The target was the reductase component of 4-hydroxyphenylacetate 3-monooxygenase.

Target sequence: MLERTRLDPISYRDAMSRLAGHVQLITAANGGERRGVTVTASCSVSDSPPTVLVCLNGANPRNDVFVRGDSFALNLLGDEHRALAHAFSGRDQLDMDRRFALGQWTQLATGSPILVNATAAFDCRLIEVKTIATHLVLFGEVVDVALGPTRPPLIYVDRGYHSL

Starting minibinder sequence: NDNDLSREGRAERLKRHREKPQKRVQKFVDDLLEEFKKIKKKNGGDKKKDDKEGAELIEIFAGIDDYLYDLMKKAIKKAK

Folding the sequences together gives this model.
Amino acid sequence: MLERTRLDPISYRDAMSRLAGHVQLITAANGGERRGVTVTASCSVSDSPPTVLVCLNGANPRNDVFVRGDSFALNLLGDEHRALAHAFSGRDQLDMDRRFALGQWTQLATGSPILVNATAAFDCRLIEVKTIATHLVLFGEVVDVALGPTRPPLIYVDRGYHSL
Amino acid sequence: NDNDLSREGRAERLKRHREKPQKRVQKFVDDLLEEFKKIKKKNGGDKKKDDKEGAELIEIFAGIDDYLYDLMKKAIKKAK
């Protein structure tokens, strides 16, 4: 039975924990600095032209790497990428170079880091940034794409990682 | 508009306006600490329970956000 509850930080987080999300890594390399972040807050905006958005914490000055340049990539993760997801969400306390060392990386059209064994990768030109509340919303036109083997997607739901 | 600025201009604009998002994040950390205070009171000095329930509280509040996780882990450590 659906029950109304008081809106507060815990109840909002509880409600959002029910929203299953495909786990991804957003990656970029700008000015001799590369960065990756584990995310679920993304979606397709349009297929004509191919366009995605990603939400990032704007309070974190390290995320400025994503807006200092013209590009980023989204790397879809499968179940075998749990260790990468943990590392790029800061759980292993590794610096950025050590996090990247846990994977193998290539490039497509933009030079953004592309995970070699991703389920799929979207190589994006940054076309717009919006600042809302605590977050940046990055809009990317997809200018290249790579497909990997089909595999069970890595899902974040109920505050945990799951596979389908 | 943000699209009309150079790459350096976008980053500089975000830097100048980051105080408000950071203030909102600090309020979120303060809410976490208030909940941890309630946990410590209920646990009556049981440090093992405090450590376990504090870690669970961090997962609730931070989710997969690496910035929030780091801030909240540090805040809980100071509050122990």

All structures and binding effects described here came from computation, not experiment.

The first variant combined A62E and D65Q in the binder and was predicted to destabilize the complex severely. Binder A62, at the end of helix 2, had only grazed target R13, while D65 in the following loop had hydrogen-bonded to target N57 and rested against it. The variant could not be placed reliably on the target. Glutamate may have crowded the helix end, or the longer, neutral glutamine may have suited N57 poorly, but the pairing left the cause open.

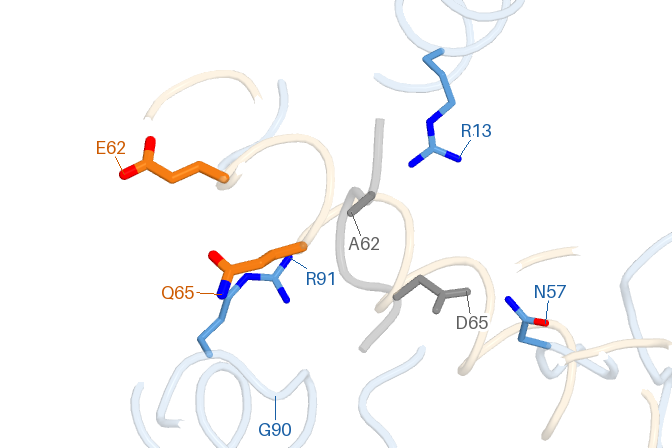
Binder edits D65Q and A62E overlaid on the starting pose, with old side chains in gray, new ones in orange and target R13, N57, G90 and R91 in blue. Each close-up shows one of several predicted models, with close polar atoms joined by dashes; the discussion ignores those that don't recur across predictions.

Pairing R18S with D65Q, again in the starting design, greatly reduced predicted binding. From helix 1, binder R18 had formed a salt bridge with target D64, hydrogen-bonded to the backbone of G58 and lain against A59 and P61. Serine was probably too short to do the same, although no dependable binding mode emerged to check. Since both variants shared D65Q, that edit alone could also have explained the losses.

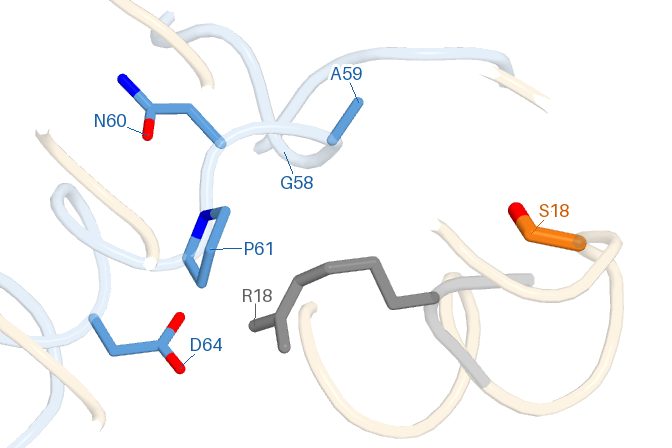
Binder R18S overlaid on the starting pose, near target G58, A59, P61 and D64.

With L14V and D66E together, the modelled interaction got stronger. Binder L14 had touched target V67 and L136, whereas the valine met D64, V67 and R68. On binder helix 3, E66 kept the aspartate's salt bridges to target R35 and R99 and its contact with S89, and the longer side chain added a bridge to R62 and a contact with G90. Binder F28 also picked up target T134, and binder F61 settled against target R13. This comparison could not divide the credit, and both edits were carried forward in the current lead.

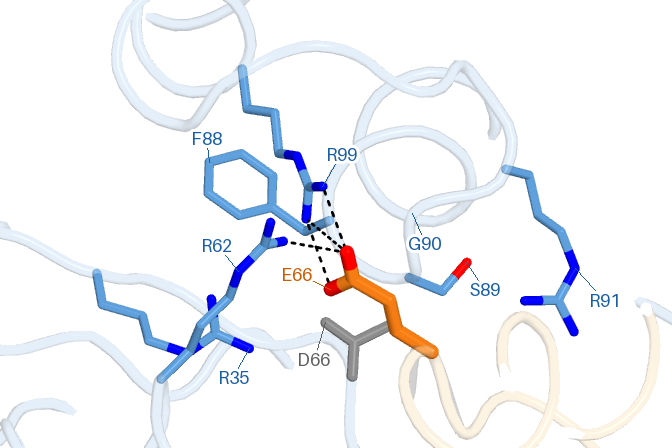
Binder D66E among target R35, R62, S89, G90 and R99.

G63M was expected to reduce affinity relative to that new lead. The binder's loop glycine had made a backbone hydrogen bond to target R91, and methionine merely leaned on that residue. Neighbouring binder I64 lost target V39, and contacts along helix 1 shifted too. Glycine allows backbone angles that other residues adopt with difficulty, so the edit may have distorted the loop.

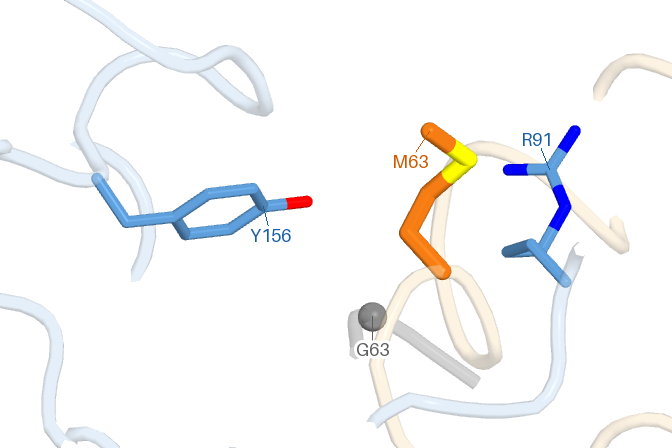
Binder G63M beside target R91 and Y156.

The single edit D65L made the modelled interaction far weaker, leaving no trustworthy arrangement of the complex. Leucine is branched much like aspartate, but its side chain could not supply the hydrogen bond to target N57. Taken with the glutamine variants, this suggested that the site needed a short, charged hydrogen-bond acceptor, perhaps also to organize the start of binder helix 3.

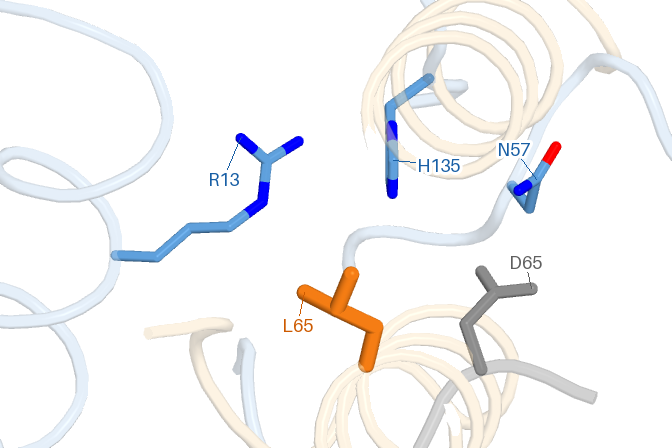
Binder D65L superimposed on the lead's pose, with target R13, N57 and H135.

A variant carrying F61D and Y67T was predicted to destabilize the complex greatly. Binder F61 had nestled against target P9, I10 and R13, with its backbone hydrogen-bonded to R13, and binder Y67 had covered target A59 and N60. Both aromatic rings gave way to small polar groups, and the binder no longer docked convincingly. Lost packing was a likely cause, though either site could have been responsible.

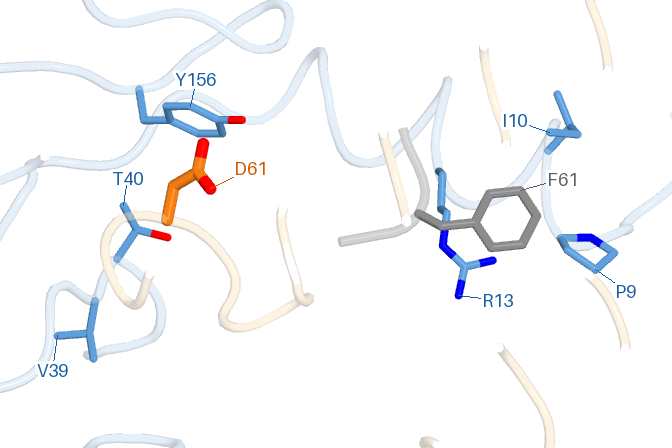
Binder F61D superimposed on the lead's pose, near target P9, I10, R13 and Y156.

When F61D came with D31V instead, predicted binding again fell sharply. Binder D31 had touched target P9, but the new model was too uncertain to show what valine did there. The recurrence cast suspicion on F61D, since a carboxylate is costly to bury against proline and isoleucine, although that edit was never tested alone.

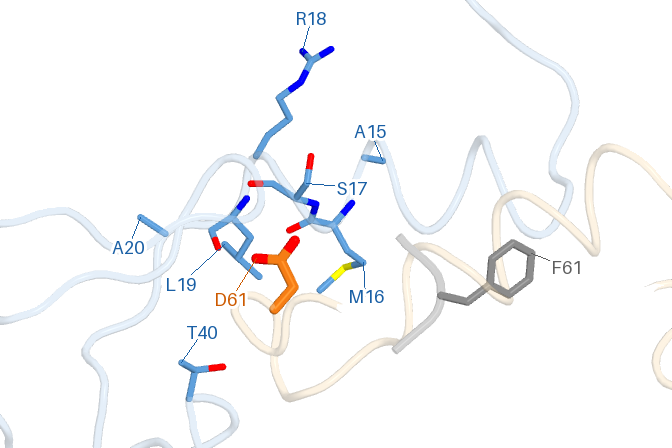
Binder F61D laid onto the lead's pose, with target A15 through A20 and T40.

R24S left predicted binding essentially unchanged, and the current lead stayed. Binder R24 had rested on target A133 without forming a salt bridge, and serine only brushed T134. Elsewhere, binder F28 traded target T134 for R13, while binder I60 lost its contact with R13. The long, charged side chain at position 24 seemed to contribute little.

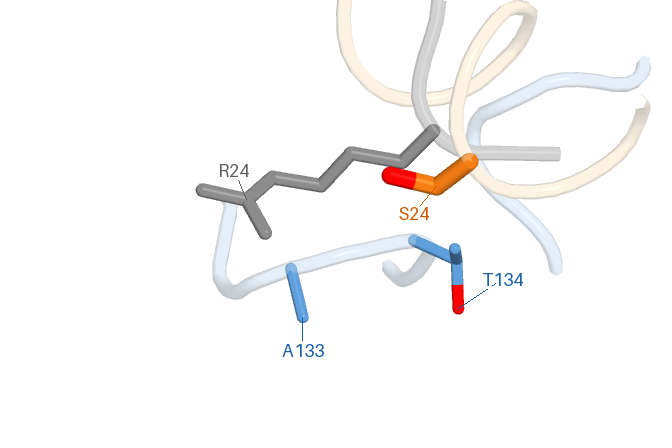
Binder R24S next to target A133 and T134.

The reversion E66D was expected to leave affinity about the same. Aspartate gave up the salt bridge to target R62 and the contact with G90, but held on to R35, R99 and S89. Either acid therefore appeared adequate for this basic patch. Because the variant differed from the start only by L14V, it also pointed to the valine as the main source of the earlier gain. The current lead retained E66.

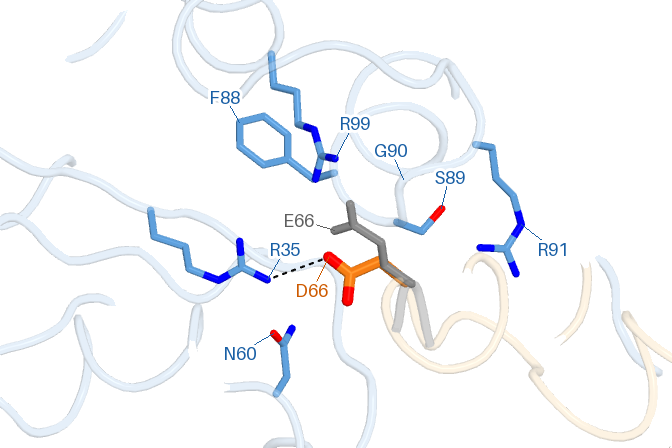
Binder E66D facing target R35, S89, G90 and R99.

With D65P, predicted binding was drastically reduced, and no credible bound structure was obtained. Proline had no side-chain group to hydrogen-bond with target N57, and its ring may also have strained the binder loop. What it shared with leucine and glutamine was the absence of aspartate's short carboxylate, the simplest explanation for all the results at this position.

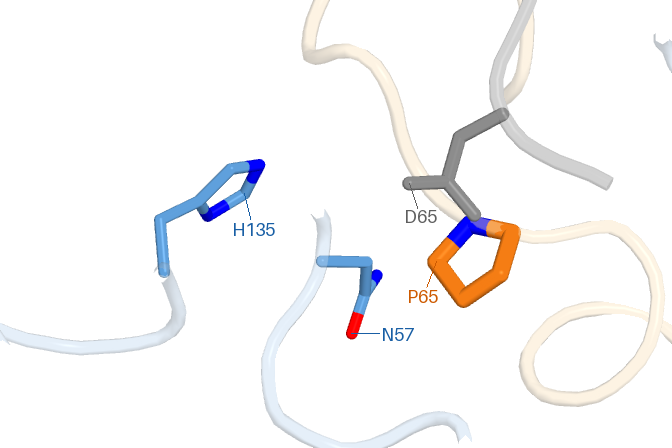
Binder D65P overlaid on the lead's pose, beside target N57 and H135.

R18N weakened the modelled interaction. The asparagine still reached target D64, but a neutral hydrogen bond replaced the salt bridge, and the packing against target A59 and P61 disappeared. A new contact between binder H17 and target T131 evidently did not compensate. Arginine probably suited this spot because it offered both a charged tip and a long stem to lay across nonpolar residues.

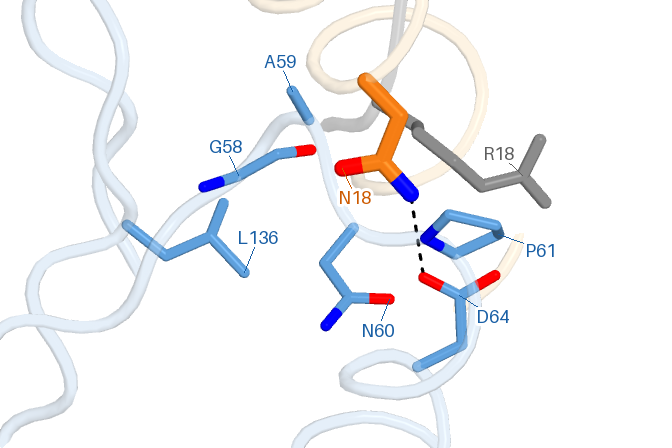
Binder R18N with target A59, P61 and D64.

P21A was predicted to stabilize the complex and became part of the current lead. Binder P21 had contacted target G58, A59, T131 and T134, of which alanine kept only A59 and T134. One turn away, however, binder H17 gained packing with target T131 and a hydrogen bond to the backbone of A133, while binder F28 lost T134. Proline interrupts a helix's backbone hydrogen bonding, so alanine plausibly let helix 1 sit more regularly along the target loops.

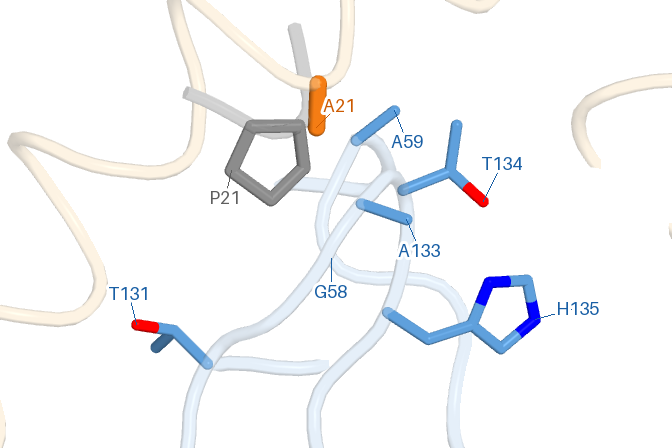
Binder P21A amid target G58, A59, T131, A133 and T134.

Against this lead, Y67F made no appreciable difference to predicted binding and was not kept. Phenylalanine lay on target A59 and N60 just as tyrosine had. The hydroxyl thus looked dispensable, with the ring providing the contact.

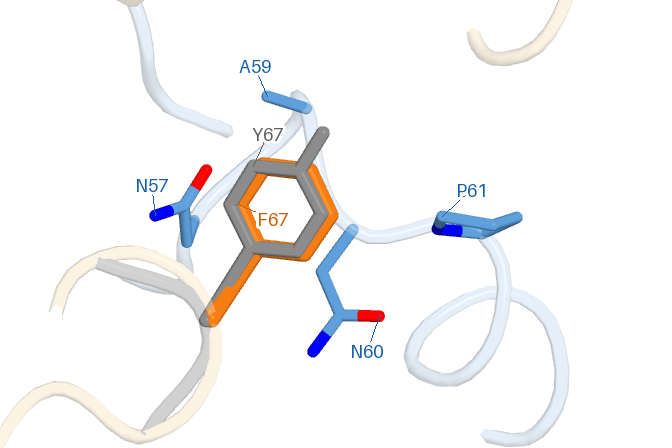
Binder Y67F near target N57, A59, N60 and P61.

After Y69W, the modelled interaction was about as strong as before. Both aromatic side chains lay against target R91, and the larger indole found no additional partner. Tyrosine apparently already offered as much surface as that arginine could use, and it remained in the current lead.

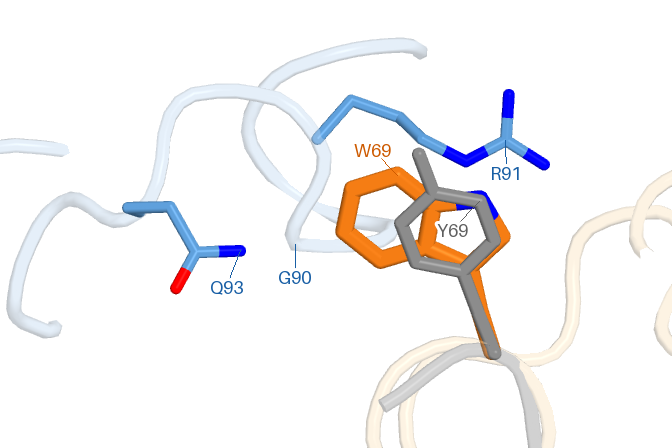
Binder Y69W alongside target G90, R91 and Q93.

Combining H17V and E35W was expected to reduce affinity. Binder H17 had touched target T131, T134 and H135 and hydrogen-bonded to the A133 backbone, whereas valine, with no polar side-chain group, kept only T131. Binder E35 had rested against target I10, but tryptophan found no consistent partner. Other contacts rearranged, with the backbone hydrogen bond to target R13 passing from binder F61 to I60. Both edited sites lost interactions, so neither could be singled out.

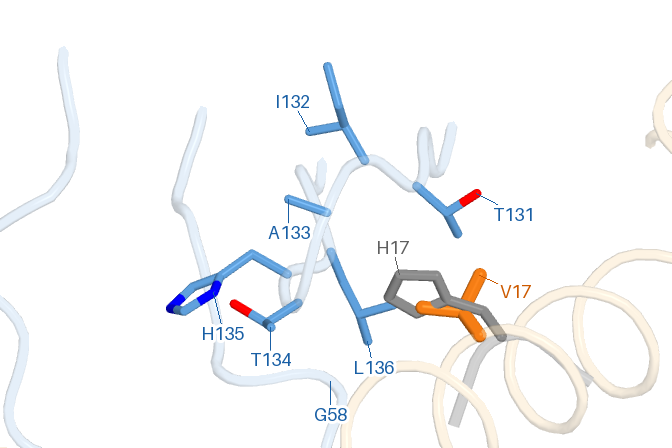
Binder H17V beside target T131, A133, T134 and H135.

F28Q improved predicted binding and was carried forward. The phenylalanine had only skimmed target R13, and glutamine made similarly faint contact with R13 and T134. Meanwhile, binder R10 lost its hydrogen bond to the backbone of target V67, and the backbone of binder F61 lost its bond to target R13. The contacts did not explain the gain, although a polar residue may have been more comfortable than a poorly buried ring.

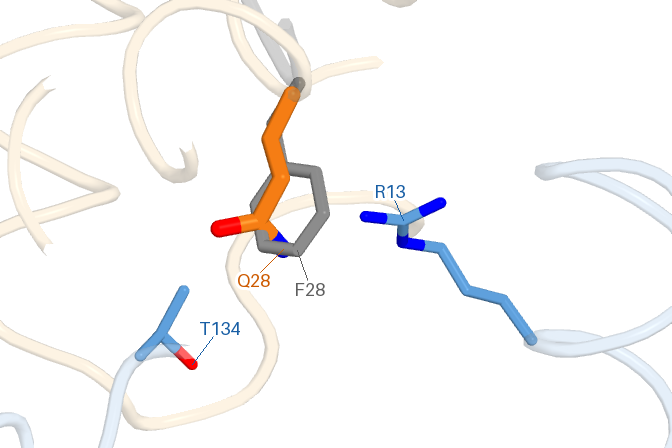
Binder F28Q with target R13 and T134.

That variant was the best overall. It carried L14V, P21A, F28Q and D66E, had a confidently modelled interface, and was predicted to bind far better than the starting design.

Final sequence: NDNDLSREGRAERVKRHREKAQKRVQKQVDDLLEEFKKIKKKNGGDKKKDDKEGAELIEIFAGIDEYLYDLMKKAIKKAK

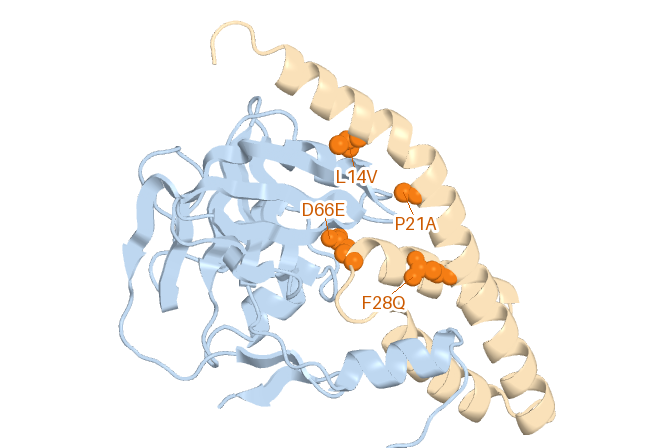
The whole final complex, with the target in pale blue, the binder in pale orange and side chains that differ from the start as orange spheres.

For this target, the predictions favored a binder whose first helix ran uninterrupted along the surface, with alanine rather than proline at position 21 against target A59 and T134, and a compact valine at 14 near V67 and L136. They preferred arginine at binder position 18, where it could pair with target D64 and cover A59 and P61, and glutamine over phenylalanine at the loosely engaged position 28. Binder H17, bonded to the target A133 backbone, looked worth keeping, though it was changed only in a pair. Binder R7 and R10 formed salt bridges with target D70 but were never varied.

Around the binder loop, the predictions most clearly favored aspartate at 65, facing target N57, along with glycine at 63 for the backbone bond to target R91. Paired edits supported a large nonpolar residue at 61 against target P9, I10 and R13, while the untested binder I64 covered target T38, V39 and Y156. Either acid served at binder position 66 beside target R35 and R99, the aromatic swaps at 67 and 69 were tolerated, and position 24 did not need arginine. The changes to avoid, on these predictions, were replacing binder D65, putting an acid at 61, adding bulk at 63 and trading R18 for a short neutral side chain.